# A minibinder for an archaeal radical SAM protein

The target is a radical SAM protein from Archaea.

Target sequence: MFIDVCFPKNNEEEFLRTAERLSIGGLCFVYGGQAMGQIVHGKMPVWSASSGAAKIPGTLFGLVPLSRNISKAGKIVYYYIPAEEKPRFHYPLKEINQVVMKDLKMHGRILGFSFASVLHGSPKDIEKIRFVAGLAEKYKVKTFFASFAASPEELRSEKEMLGAARAMRMKCGIGVPEDFLSADNKNF

Starting binder: MTKKERKEMVREIREFLAEHRDYPDFFEFVREIAESQGLSISEIEKLSDLDIRLLVALIKVIRR

All structures and binding outcomes here are computed predictions, not measurements.

## The binder's C-terminal end

Q: What does Arg64Tyr do at the last residue of the starting binder, the first reference?

A: It is predicted to destabilize the complex. Arginine forms a salt bridge with target Glu127, which neutral tyrosine only grazes. Binder Ala57 also loses contact with target Pro123.

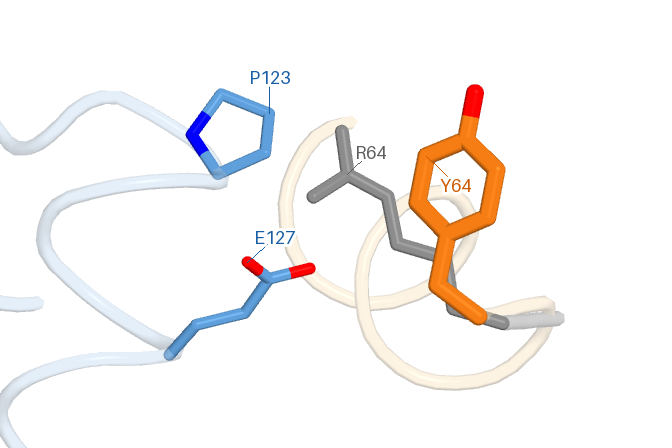
Arg64Tyr beside target Pro123 and Glu127, with the old side chain gray, the new one orange and target residues blue. Here and below, any dashes link polar atoms that lie close in one sampled model; the text follows the consensus of the predictions, so the two can differ.

Q: How does Ile62Val, in helix 3, compare?

A: Predicted stability is essentially unchanged, and the reference stays. Both side chains merely brush target Ala167, so the missing methyl group probably contributes little.

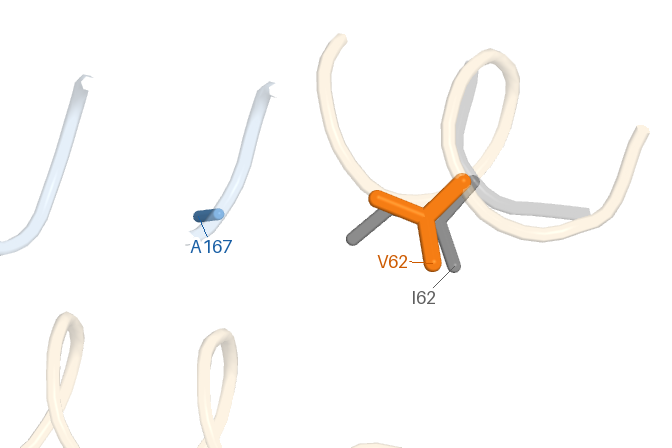
Ile62Val with target Ala167.

## The faces of helices 2 and 3

Q: What follows from Phe29Ile in helix 2 with Leu58Ala in helix 3?

A: The pair is predicted to destabilize the complex greatly, leaving no reliable binding arrangement. In the reference, Phe29 covers target Gly163 and Ala164, while Leu58 meets target Ile126 and Met168. Shrinking both may leave hydrophobic gaps.

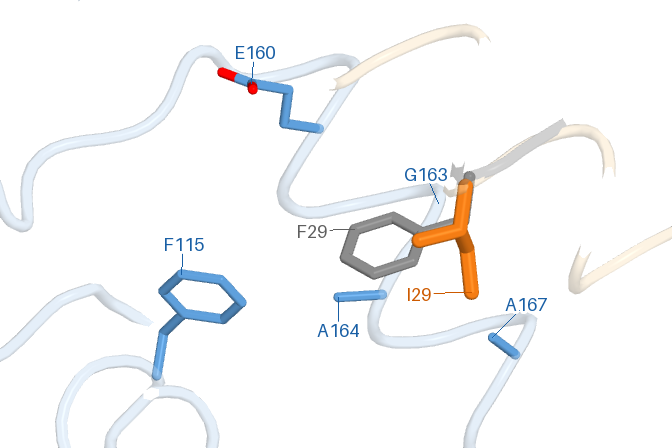
Phe29Ile, overlaid on the earlier pose, with target Phe115, Gly163, Ala164 and Ala167.

Q: How do Ser36His, Asp51Trp, Val61Asp and Arg64Met fare together?

A: They are predicted to destabilize the complex severely, and its geometry becomes uncertain. Binder Asp51 and Arg64 give up the charges that pair with target Arg156 and Glu127, and Ser36 its hydroxyl bond to target Glu160. Val61Asp also puts a negative charge near that same Glu127. Any of these could matter.

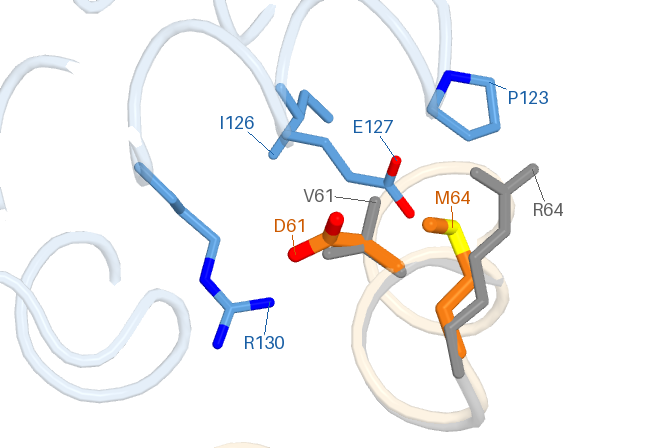
Val61Asp and Arg64Met, overlaid on the earlier pose, with target Pro123, Ile126, Glu127 and Arg130.

Q: And Glu32Arg, Ser36Phe, Leu54Ile and Lys60Tyr?

A: This step is also predicted to destabilize the complex heavily, with no dependable placement. Arg32 may repel target Lys159, and Phe36 cannot replace serine's hydrogen bond to target Glu160. Binder Leu54 rests on target Phe115, Val118 and Leu119, where isoleucine may fit differently.

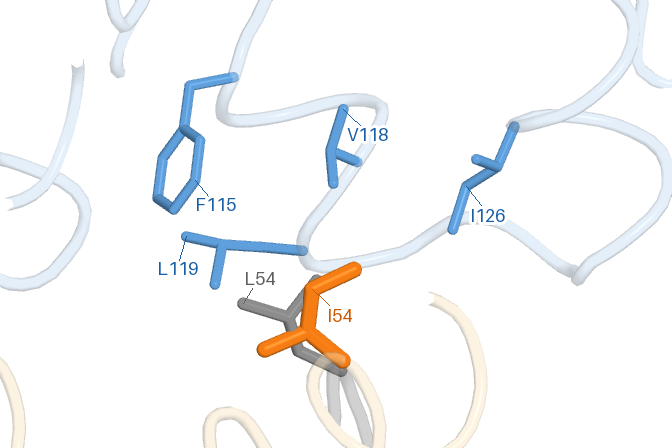
Leu54Ile with target Phe115, Val118, Leu119 and Ile126.

## Around target Glu160 and Arg169

Q: What about Ser36Arg in helix 2 with Ser48His in a loop?

A: These substitutions are predicted to stabilize the complex and become part of the reference. Arg36 replaces serine's hydrogen bond to target Glu160 with a salt bridge, and reaches target Leu22 and the similarly charged Arg156. Binder Phe29 and Ile33 now touch that glutamate, though binder Asp51 also comes near its like charge. Position 48 makes no lasting contact either way, so Arg36 is the likelier contributor, but it is not tested alone.

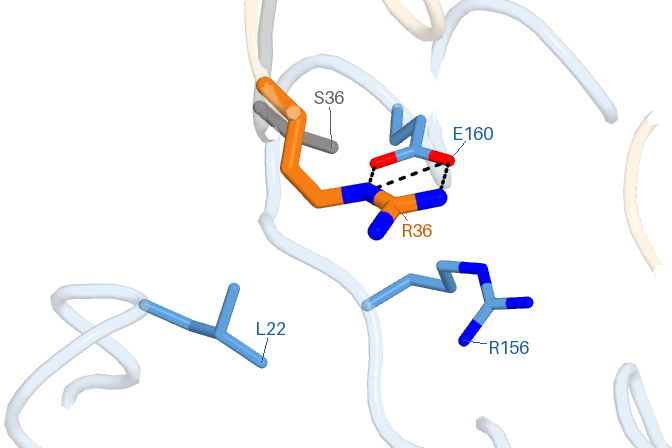
Ser36Arg with target Leu22, Arg156 and Glu160.

Q: What is the effect of Asp25Glu in helix 2?

A: It is predicted to stabilize the complex and is carried forward. Glutamate keeps aspartate's contact with target Arg166 and adds a salt bridge to target Arg169, probably because the extra methylene brings its charge within reach.

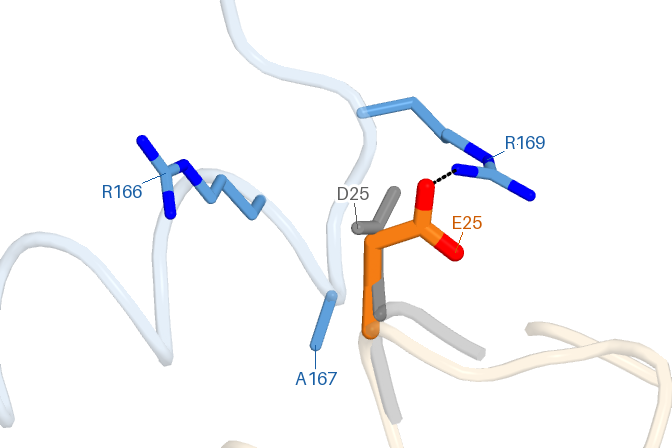
Asp25Glu with target Arg166, Ala167 and Arg169.

Q: How does helix 3 respond to Asp51Gln with Leu58Ile?

A: The pair is predicted to destabilize the complex sharply. Neutral Gln51 loses the salt bridge to target Arg156, and Ile58 keeps target Met168 but not Ile126. Binder Ile33 and Arg36 also lose contacts. The two substitutions' shares cannot be separated.

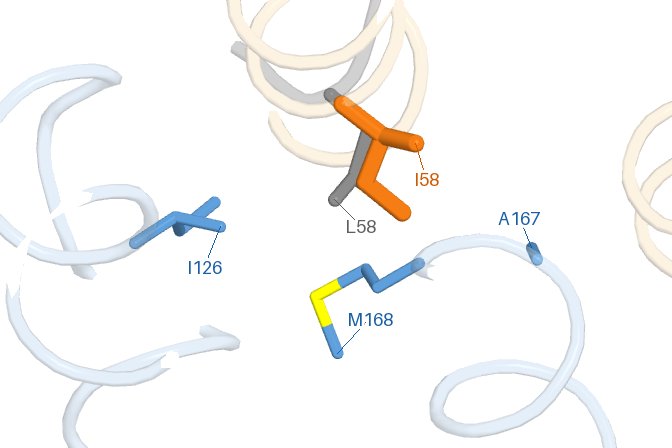
Leu58Ile with target Ile126, Ala167 and Met168.

Q: What happens with Glu28Ser, Phe29His, Ile33Lys and Arg36Gln, all in helix 2?

A: They are predicted to destabilize the complex so much that no trustworthy model emerges. Glu28 has no steady target contact, but the other three original residues all touch target Glu160. Replacing two hydrophobic side chains with polar ones while removing a salt bridge plausibly undoes this patch.

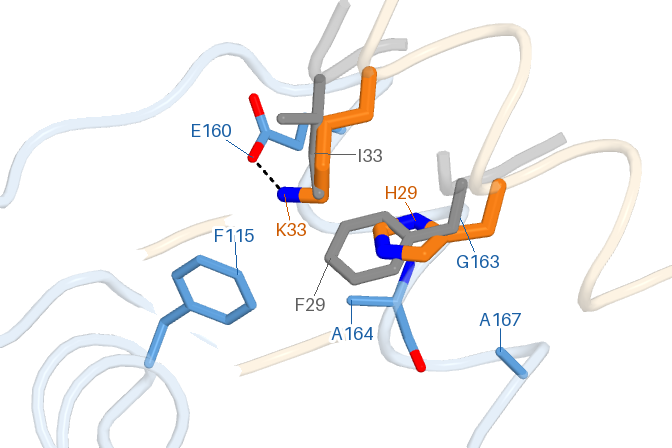
Phe29His and Ile33Lys with target Phe115, Glu160, Gly163, Ala164 and Ala167.

## Helix 3 and neighbouring positions

Q: What does Leu50Ala do in helix 3?

A: Predicted stability holds about level, and the reference is retained. Leucine lies against target Leu119 and His120, whereas alanine only skims Leu119. That packing seems dispensable.

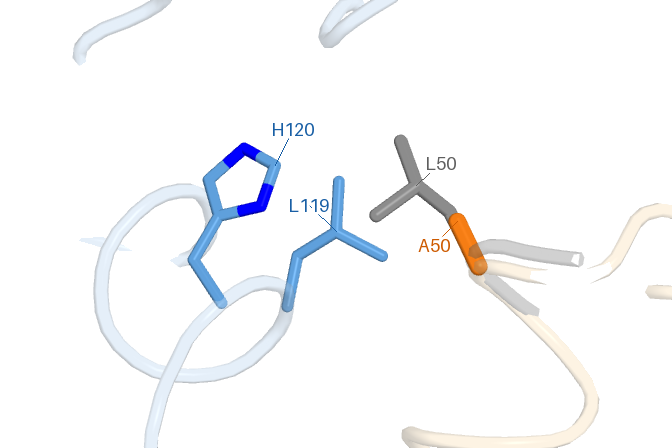
Leu50Ala with target Leu119 and His120.

Q: What comes of Tyr23Glu, Leu50Gln, Arg53Ile and Arg64Tyr?

A: Together they are predicted to destabilize the complex markedly. In its loop, binder Tyr23 hydrogen-bonds to the backbone of target Ala167 and leans on target Arg169, and glutamate keeps almost none of this. The salt bridges from binder positions 25 and 64 vanish too, which a new hydrogen bond from Gln50 to target His120 apparently cannot offset. Position 53 makes no steady contact.

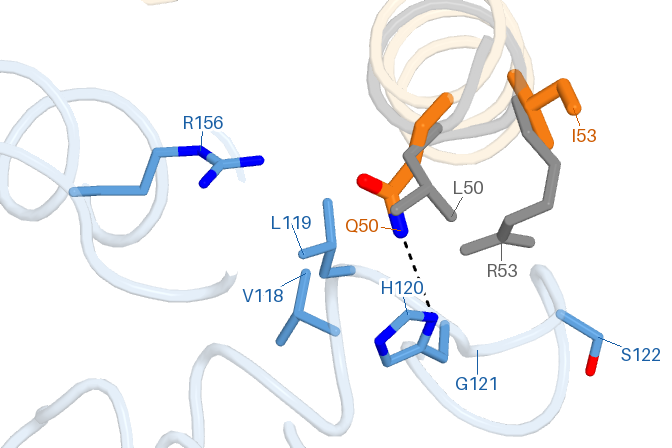
Leu50Gln and Arg53Ile with target Val118, Leu119, His120 and Arg156.

Q: Where do Glu25Arg, Arg36Gln, Arg53Leu and Ile62Ala lead?

A: They are predicted to destabilize the complex greatly, leaving the binder's position unresolved. Arg25 would face target Arg166 and Arg169, and Gln36 has no charge to pair with target Glu160. These seem likelier causes than positions 53 and 62, which hardly engage the target.

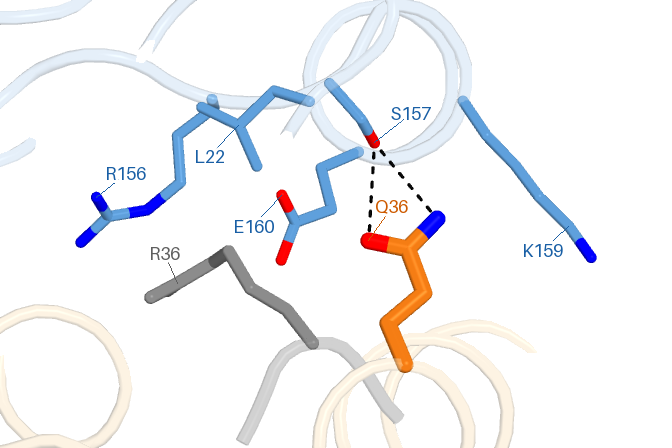
Arg36Gln with target Leu22, Arg156, Lys159 and Glu160.

Q: How about Glu25Val, Phe29Tyr, Leu54Phe and Leu58Phe?

A: The set is predicted to destabilize the complex severely, with no convincing docking. Val25 cannot form the salt bridge to target Arg169, and three enlarged side chains may crowd the interface. Bulk at 54 need not be responsible.

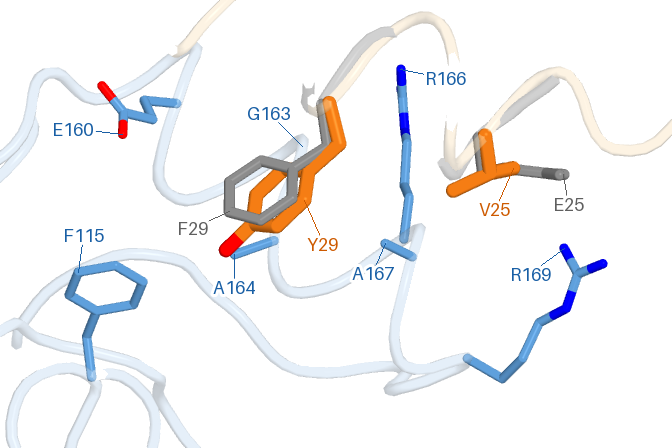
Phe29Tyr and Glu25Val, overlaid on the earlier pose, with target Gly163, Ala164, Arg166, Ala167 and Arg169.

Q: What does Val61Ile, in helix 3, change?

A: It is predicted to destabilize the complex substantially. Both residues touch target Pro123, Ile126, Glu127 and Arg130, so the contacts do not explain the drop. The site may be too snug for another methyl group.

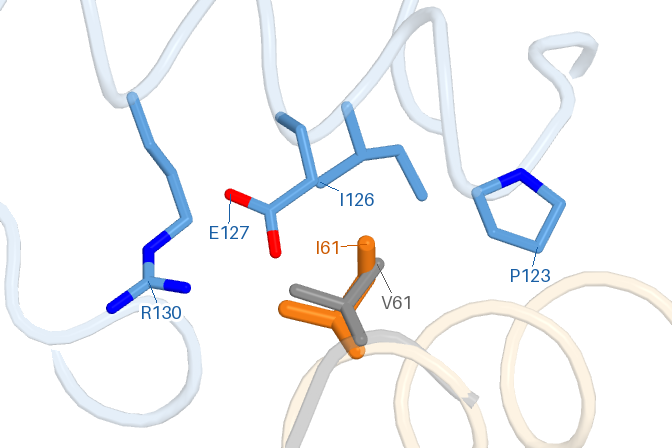
Val61Ile with target Pro123, Ile126, Glu127 and Arg130.

Q: And Leu54Tyr, in the same helix?

A: Predicted stability is much the same, so the reference stands. Tyrosine keeps target Val118 and Leu119, reaches Phe115 and hydrogen-bonds to Glu160, while binder Phe26 gains contact with target Ala167. Lost contacts at binder Tyr23 and Glu25 may cancel these gains.

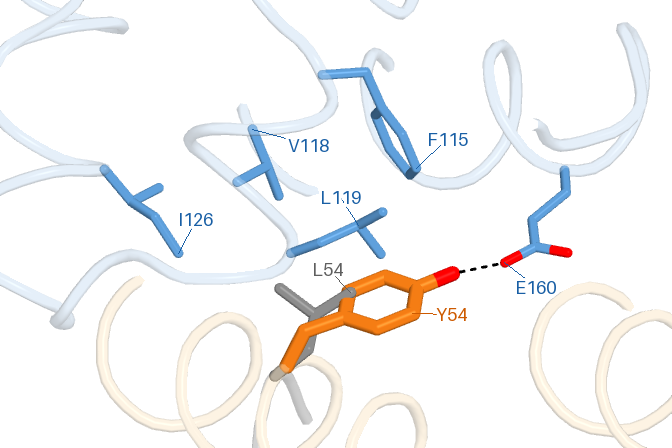
Leu54Tyr with target Phe115, Val118, Leu119 and Glu160.

## The target's Gly121 loop and arginine patch

Q: What results from Val30Ala and Glu32Leu in helix 2, with Ala57Asn and Lys60Glu in helix 3?

A: They are predicted to stabilize the complex, and all four enter the reference. Asn57 keeps alanine's contact with target Pro123 and adds a hydrogen bond to the backbone of target Gly121. Leu32 stays on target Lys159 and removes a negative charge beside target Glu160. Glu60 still touches target Pro123, position 30 stays clear of the target, and binder Leu58 loses its packing. No substitution is isolated, so the credit belongs to the set.

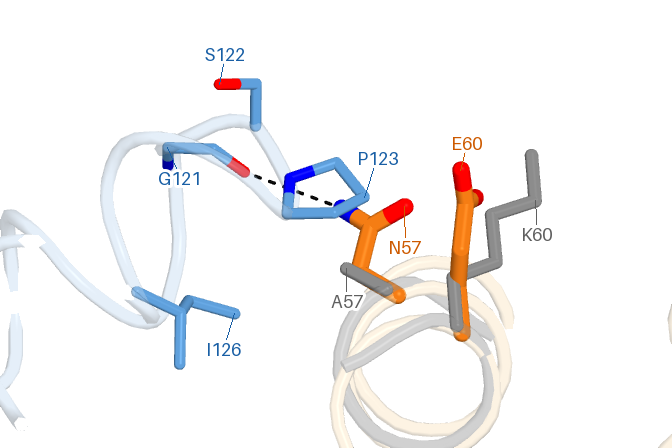
Ala57Asn and Lys60Glu with target Gly121, Ser122, Pro123 and Ile126.

Q: How does the design take Glu25Arg, Phe26His, Leu54Asn and Val61Leu?

A: These are predicted to destabilize the complex drastically, and no credible arrangement remains. Arg25 would confront the target's arginines, Asn54 brings a polar group to a hydrophobic patch, and Leu61 enlarges a seemingly tight position. Phe26 scarcely touches the target beforehand.

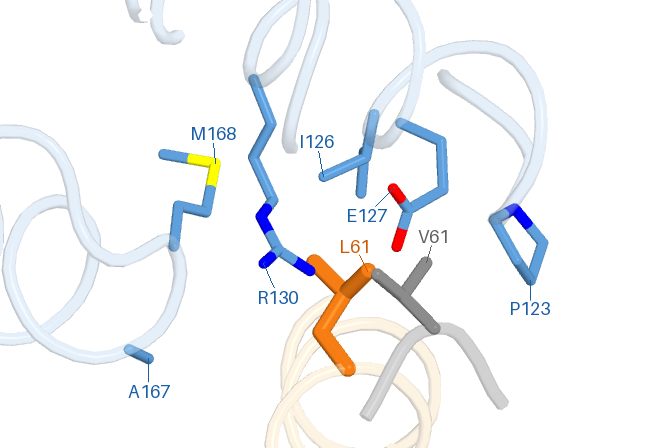
Val61Leu with target Pro123, Ile126, Glu127 and Arg130.

Q: What do Arg11Ala in helix 1 and Glu25Asp do?

A: They are predicted to destabilize the complex. Position 11 makes no steady target contact. Asp25 loses the salt bridge to target Arg169, and binder Tyr23 and Phe29 lose contacts nearby. This mirrors the Asp25Glu step, suggesting that length matters alongside charge.

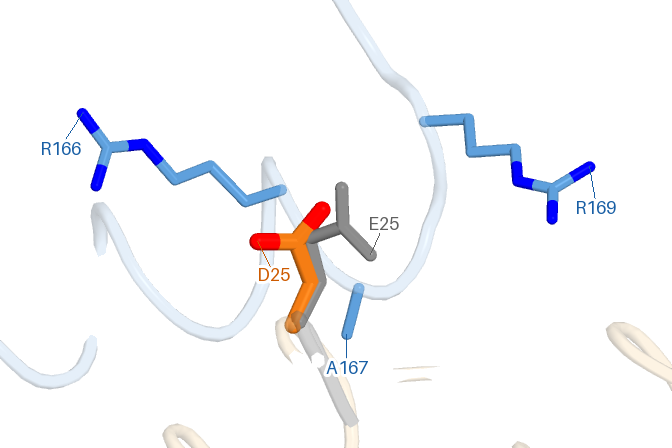
Glu25Asp with target Arg166, Ala167 and Arg169.

## The whole interface

The best design carries Asp25Glu, Val30Ala, Glu32Leu, Ser36Arg, Ser48His, Ala57Asn and Lys60Glu. It is predicted to form a far more stable complex than the starting binder, with a confidently modelled interface.

Final binder: MTKKERKEMVREIREFLAEHRDYPEFFEFARLIAERQGLSISEIEKLHDLDIRLLVNLIEVIRR

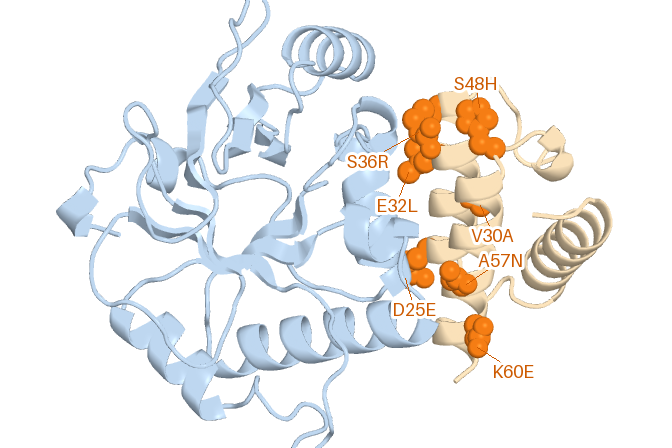
The final complex, with the target pale blue, the binder pale orange and side chains that differ from the start as orange spheres.

The predictions favor a binder with complementary charges: Glu25 for target Arg169, Arg64 for target Glu127 and, on evidence from combined substitutions, Arg36 for target Glu160 and Asp51 for target Arg156. Binder Tyr23 and Asn57 supply hydrogen bonds to the target's backbone.

For packing, they favor Phe29 over the target's small Gly163 and Ala164, leucine or tyrosine at binder position 54, and compact valine at 61. Binder positions 50 and 62 tolerate the smaller residues tried singly. The changes to avoid are shortening or reversing the acidic side chain at 25, removing paired charges, enlarging Val61, and replacing several central hydrophobic residues at once.